# Editing a nanobody against an HPr family phosphocarrier protein

The starting design is a 125-residue nanobody directed at an HPr family phosphocarrier protein from Eubacteriales. Every structure and binding effect described here, however plausible, is computed rather than measured.

Target sequence: MKIMRIKLNTLNDANSLVKSIDKYNYDIDAVCGRYVIDAKSIMGLLSLGIPKEIFIVIHTNNKDVISKFEEDISKWKVEE

Starting nanobody: QVQLVESGGGLVQAGGSLRLSCAASGRTDGITAMGWFRQAPGKEREFVAAIILLVGITYYADSVKGRFTISRDNAKNTVYLQMNSLKPEDTAVYYCAASRRRFIDVERPEDYDYWGQGTQVTVSS

Predicted structure:
Amino acid sequence: MKIMRIKLNTLNDANSLVKSIDKYNYDIDAVCGRYVIDAKSIMGLLSLGIPKEIFIVIHTNNKDVISKFEEDISKWKVEE
Amino acid sequence: QVQLVESGGGLVQAGGSLRLSCAASGRTDGITAMGWFRQAPGKEREFVAAIILLVGITYYADSVKGRFTISRDNAKNTVYLQMNSLKPEDTAVYYCAASRRRFIDVERPEDYDYWGQGTQVTVSS
């Protein structure tokens, strides 16, 4: 699994993120501070408060899936 | 079905250290977070520390921050609580807890479904 850091600045960012990742048939978690939520849940993402930096992780070790996922979320990625 | 077994409790002088262990067994795939809670006599159970296993992020109660460290053994489903600079007010039964939920606040005991039996920590003045 690969952990990535992203920033969601607007409600549109959250909505676009969900639309981009909903196609994956894997669990995807968002972690912010003490909270863990389902990253595919728009209500979950909004409950964290926008704007917000979160960690996001897709539950697979398949490197091809991880590479495609990382590409799909790249516009929101924050440099380590 | 997750079973948690704590160990490492005991009696220690103020300023001393103890390391607690929590071994998880059973269906450990999908555990999202593990944490430590404590309960002193006549008090409500309070949050001590948690680790969000997928990302390795740790979170601490203000009262233990800088003194306690939660960590995990990557080879086993074991979580540790290193307790340094212990004070008499740290005296309590310490409980290990685990959650498989995908919507959790790691500070809320209600978000943890699995609990150990607890281990006594006593800090003498």

Residues are numbered sequentially along each chain, not by an antibody scheme.

The binder's CDR3 runs alongside a target strand, with backbone hydrogen bonds from R102, I104 and V106 to the target's D38, V36 and R34, respectively. Binder R102 also forms salt bridges with the target's D27, D29 and D38, while binder D105 and E107 pair with the target's R34. In CDR2, the binder's I52, L54, V55 and I57 cover a largely nonpolar patch that includes the target's I3, V31, F55 and V57.

## Mutant 1: L54→T

According to the prediction, L54→T in CDR2 makes the binder better at holding the target. Leucine rests against the target's M1, V57 and H59, whereas threonine keeps only H59. Fewer contacts do not explain a gain, though a small polar residue may suit this spot beside the target's D29. T54 is carried forward.

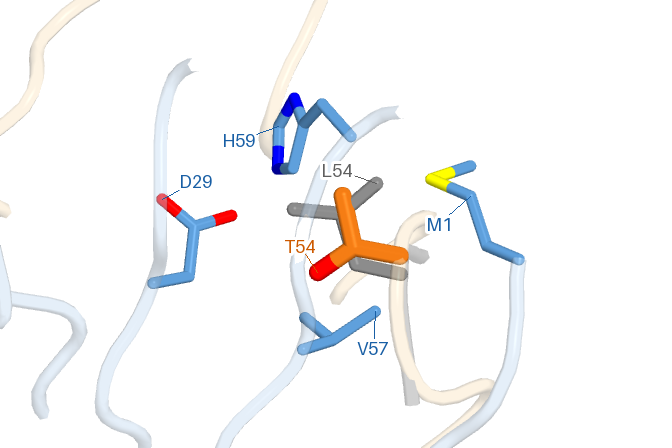
L54→T near the target's M1, D29, V57 and H59, with the old side chain gray, the new one orange and target residues blue. Each close-up shows one of several predicted models, with close polar atoms joined by dashes; the description keeps to bonds found in a majority of the models.

## Mutant 2: D105→A

In simulations of the complex, the D105→A mutant is predicted to bind less favorably than the best design so far. Alanine still touches the target's Y35 but gives up the salt bridge to R34, a likely cause of the decline. Nearby, binder R102 loses its bridge to the target's D27, and binder F103 leaves the target's D38 and S41. D105 stays.

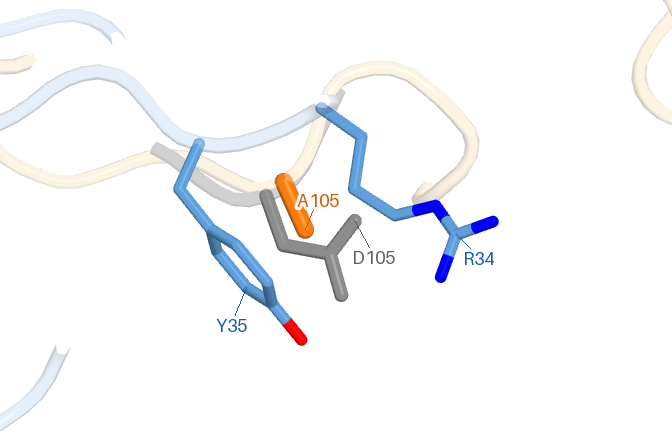
D105→A beside the target's R34 and Y35.

## Mutant 3: F103→I

The F103→I mutant is expected to bind much less strongly than the best design so far. The phenylalanine in CDR3 lies against the target's I37, D38 and S41; with isoleucine, the binder cannot be placed reliably. Both are hydrophobic, so shape may matter: isoleucine branches near the backbone and has no flat ring. The edit is dropped.

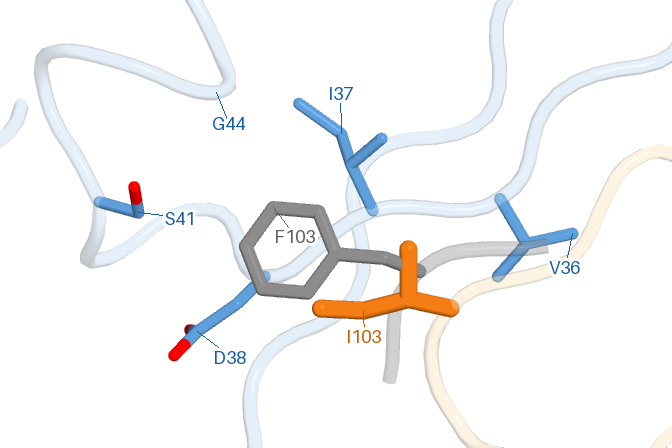
F103→I with the target's I37, D38, S41 and neighbors.

## Mutant 4: D105→R

D105→R is predicted to make the binder worse at holding the target. Arginine touches the target's R34 and hydrogen-bonds to Y35, but replaces an attractive charge pair with neighboring positive charges. Binder R102 and F103 lose the same contacts as with alanine. New contacts from binder T54 to target M1 and binder F103 to target Y35 apparently do not compensate, and D105 stays.

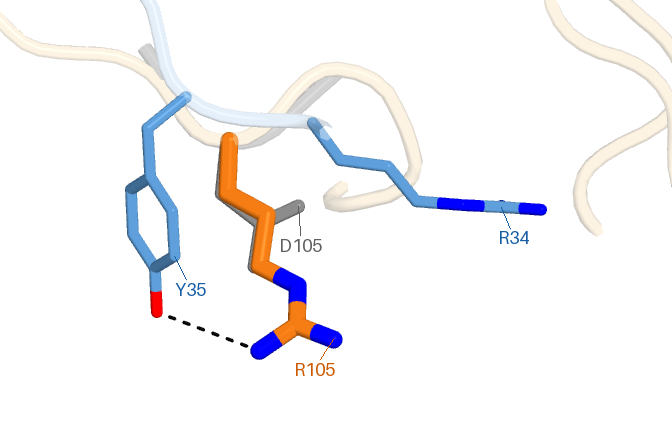
D105→R beside the target's R34 and Y35.

## Mutant 5: R102→F, F103→L, D105→S and V106→Q

In simulations, the mutant combining R102→F, F103→L, D105→S and V106→Q is predicted to bind far less favorably than the best design so far. No dependable complex emerges. The edits remove the charges that pair with the target's acidic cluster and, at 105, with its R34, while altering two nonpolar side chains. The loss cannot be assigned to any one edit, and none is kept.

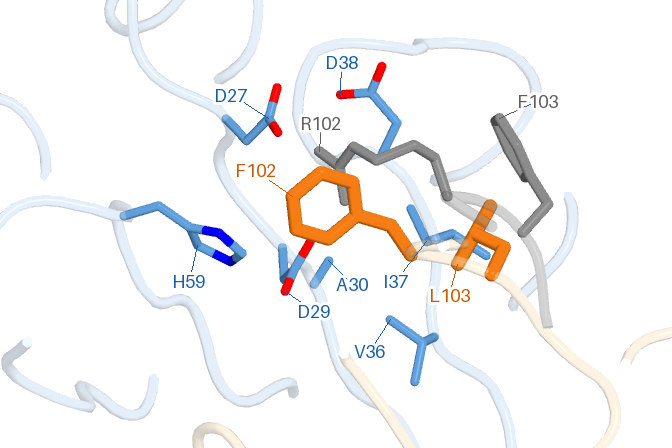
R102→F and F103→L laid onto the earlier design's pose, near the target's D27, D29, I37 and D38.

## Mutant 6: D105→G

The D105→G mutant is expected to bind much less strongly, and its position on the target is uncertain. Like alanine, glycine cannot form a salt bridge with the target's R34, but it also has no side chain to meet Y35. Its flexibility may further loosen a stretch that pairs with the target's backbone. The edit is discarded.

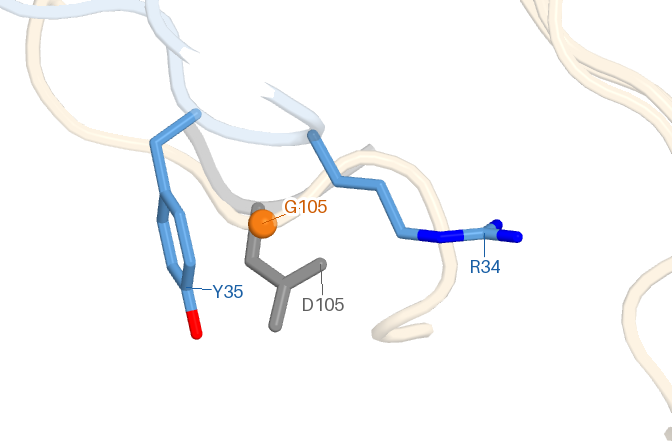
D105→G beside the target's R34 and Y35.

## Mutant 7: I104→Y

According to the prediction, I104→Y makes the binder far worse at holding the target. In the best design so far, I104 contributes a backbone hydrogen bond to the target's V36. Tyrosine could in principle make the same bond, yet no convincing binding arrangement is found. Its broad, rigid ring may not fit beside the paired backbones. I104 stays.

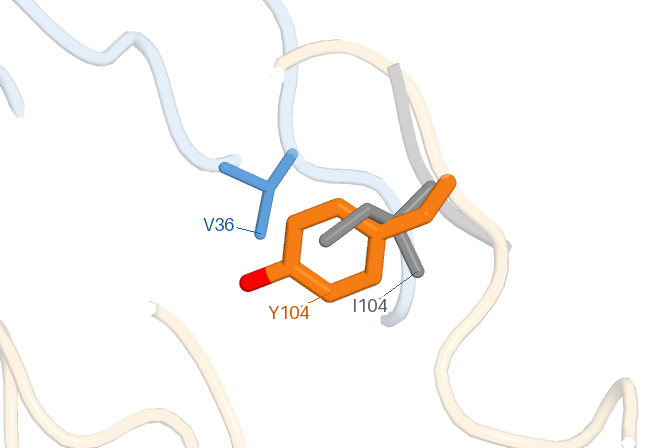
I104→Y next to the target's V36.

## Mutant 8: I31→T, F103→P, I104→K and E107→L

The mutant carrying I31→T, F103→P, I104→K and E107→L is computed to bind far less favorably, with no reliable placement. Binder I31 has no lasting target contact to lose. However, proline constrains the CDR3 backbone, lysine puts a charge near the target's V36, and leucine removes a salt bridge to its R34. Any of these could contribute, and the set is dropped.

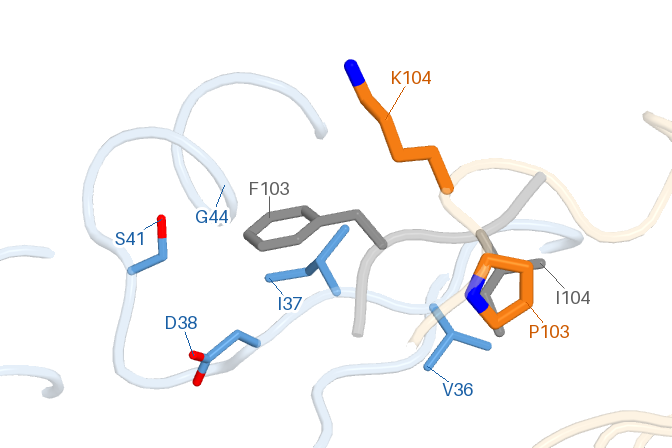
F103→P and I104→K laid onto the earlier design's pose, near the target's V36, I37, D38 and S41.

## Mutant 9: Y59→S

The Y59→S mutant is expected to bind much more strongly than the best design so far. The CDR2 tyrosine leans on the target's G33 and R34, while serine only grazes R34. No new contact explains the gain. One possibility is that the ring crowds the target loop where CDR3 also binds. S59 is carried forward alongside T54.

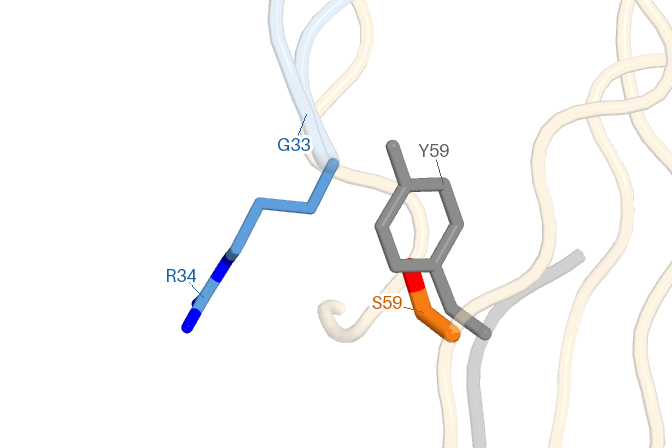
Y59→S beside the target's G33 and R34.

## Mutant 10: T54→I, D105→L, V106→S and E107→G

Together, T54→I, D105→L, V106→S and E107→G are predicted to make the binder far worse at holding the target. Binder T54 by now only brushes the target's M1, I3, D29 and H59, whereas the other three positions all engage its R34. Removing both acidic partners of that arginine may be why no trustworthy complex forms, though the edits are not separated. None is retained.

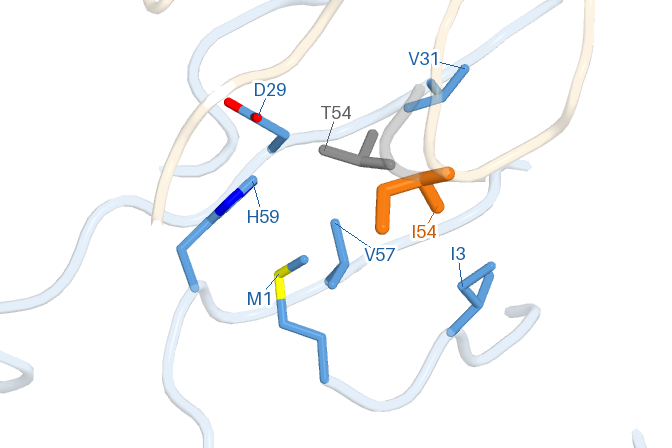
T54→I among the target's M1, I3, D29 and H59.

## Mutant 11: I52→P, I57→L, V106→P and E107→L

In simulations, the mutant with I52→P, I57→L, V106→P and E107→L is predicted to bind far less favorably than the best design so far. Its placement is unresolved. Before the edits, binder I52 covers the target's V31 and V36, binder I57 meets its F55, and binder V106 and E107 hold its R34. Proline lacks an amide hydrogen and could disrupt backbone pairing at 106, but the individual effects are unknown. The set is discarded.

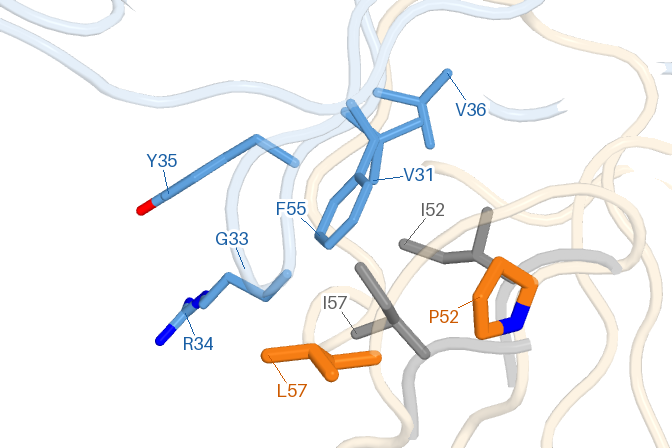
I57→L and I52→P laid onto the earlier design's pose, near the target's V31, V36 and F55.

## Mutant 12: I31→T, T54→S, F103→H and I104→M

The mutant combining I31→T, T54→S, F103→H and I104→M is expected to bind more strongly than the best design so far. Binder S54 gains a hydrogen bond to the target's D29. H103 keeps a ring against the target's I37, though it no longer meets D38 or S41, and flexible M104 preserves the backbone bond to the target's V36. Binder T31 makes no lasting contact, and binder R102 loses some packing against the target's D38.

The new hydrogen bond may help, but no edit can be credited individually. All four are carried forward.

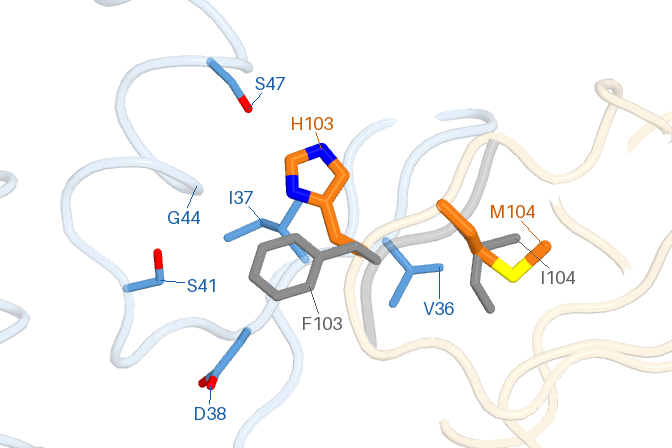
F103→H and I104→M near the target's V36, I37, D38 and S41.

## Mutant 13: T32→D

According to the prediction, T32→D in CDR1 makes the binder far worse at holding the target. Threonine sits against the target's V36. Aspartate gives up that contact and brings a negative charge close to the target's D29, so repulsion is the likely cause. Binder R102 regains packing against the target's D38, apparently to little benefit. T32 stays.

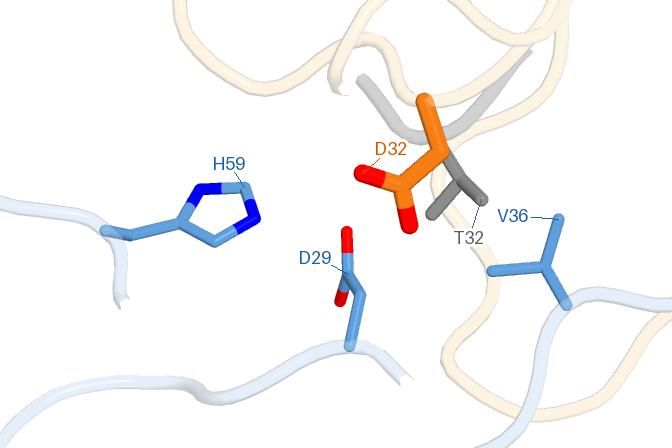
T32→D near the target's D29, V36 and H59.

## Mutant 14: R102→F

In simulations, the R102→F mutant is predicted to bind far less favorably than the best design so far. Phenylalanine lies against the target's D27 and D38 and makes backbone hydrogen bonds with I37 and D38. It cannot replace arginine's salt bridges to the target's D29 and D38 or its hydrogen bond to the I28 backbone. Binder T32 also leaves the target's V36. This acidic site appears to need a positive charge, and R102 stays.

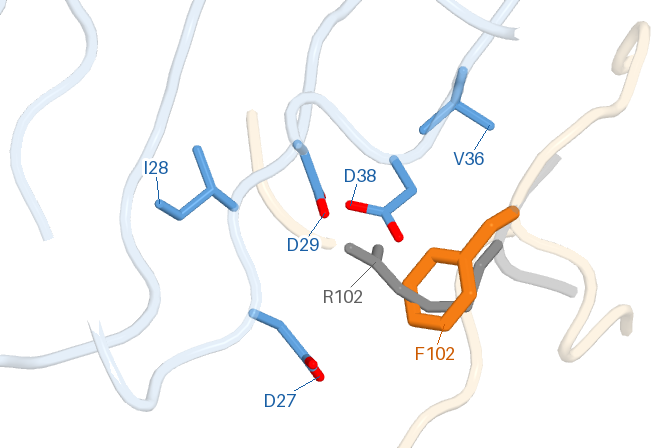
R102→F among the target's D27, I28, D29 and D38.

## Mutant 15: H103→I

The H103→I mutant is expected to bind less strongly than the best design so far. Both side chains touch the target's I37, and binder R102 and M104 even gain packing against the target's D38 and V36, respectively. The contacts therefore do not explain the loss. Isoleucine has now fared worse than both phenylalanine and histidine, suggesting a preference for a flat ring. H103 stays.

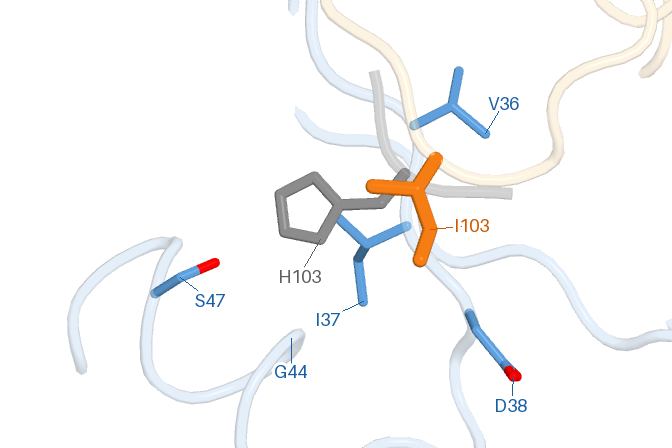
H103→I near the target's V36, I37 and D38.

## Mutant 16: D105→W

D105→W is predicted to make the binder worse at holding the target. Tryptophan still meets the target's R34 and Y35, and R34 gains a contact with binder S59 and a hydrogen bond to the backbone of binder Y60. The salt bridge is gone, however, as with every replacement at 105, and extra bulk seems a poor substitute. D105 stays.

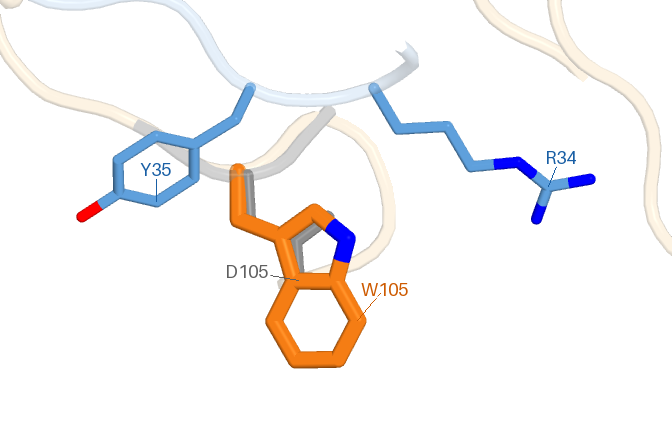
D105→W beside the target's R34 and Y35.

## Mutant 17: V106→Y

In simulations, the V106→Y mutant is predicted to bind far less favorably than the best design so far. Tyrosine keeps valine's backbone bond and contact with the target's R34, and adds both packing and a hydrogen bond at G33. Binder R102 also regains packing against the target's D38. These contacts do not explain the decline, although, as with Y59, a large ring may crowd this target loop. V106 stays.

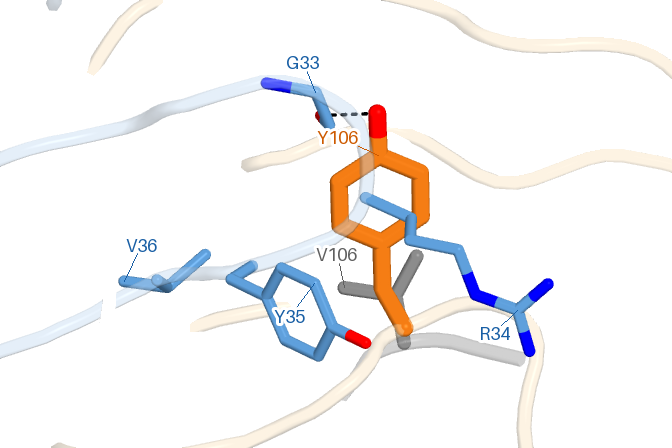
V106→Y beside the target's G33, R34, Y35 and V36.

## What this target wants from a binder

The best design overall is mutant 12, which differs from the start by I31→T, L54→S, Y59→S, F103→H and I104→M. It is predicted to bind far more favorably than the starting nanobody, and its interface is modeled with confidence.

Final nanobody: QVQLVESGGGLVQAGGSLRLSCAASGRTDGTTAMGWFRQAPGKEREFVAAIILSVGITSYADSVKGRFTISRDNAKNTVYLQMNSLKPEDTAVYYCAASRRRHMDVERPEDYDYWGQGTQVTVSS

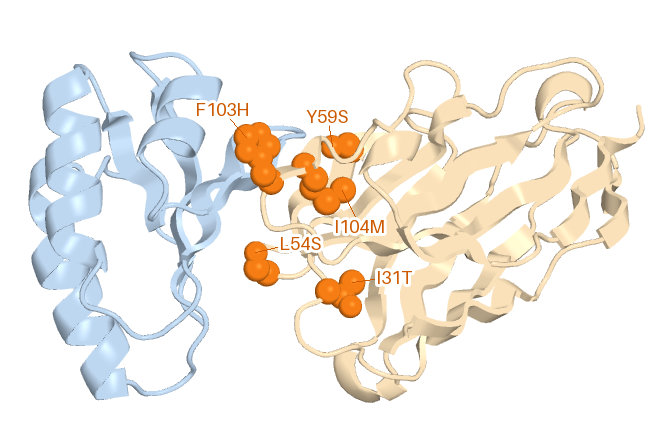
The whole final complex, with the target pale blue, the binder pale orange and the side chains that differ from the start as orange spheres.

The predictions favor a CDR3 that pairs its backbone with the target's R34, V36 and D38 and supplies complementary charges at both ends. That means arginine at binder position 102 for the target's D29 and D38, and aspartate at 105 for its R34. Binder E107 also pairs with R34, though it is never changed alone. In between and alongside, the favored designs have a flat ring at 103, isoleucine or methionine at 104 and a compact valine at 106.

Outside CDR3, the predictions favor small polar side chains at binder positions 54 and 59. Binder T32 rests on the target's V36, while binder I52, V55 and I57 maintain nonpolar cover over the target's I3, V31, V36 and F55, although these three are not tested individually.

The changes to avoid, by these predictions, are an acid at binder position 32, loss of the charge at 102 or 105, isoleucine at 103, and tyrosine at 59, 104 or 106. On this target, matching charge and leaving room appear to matter more than adding contacts.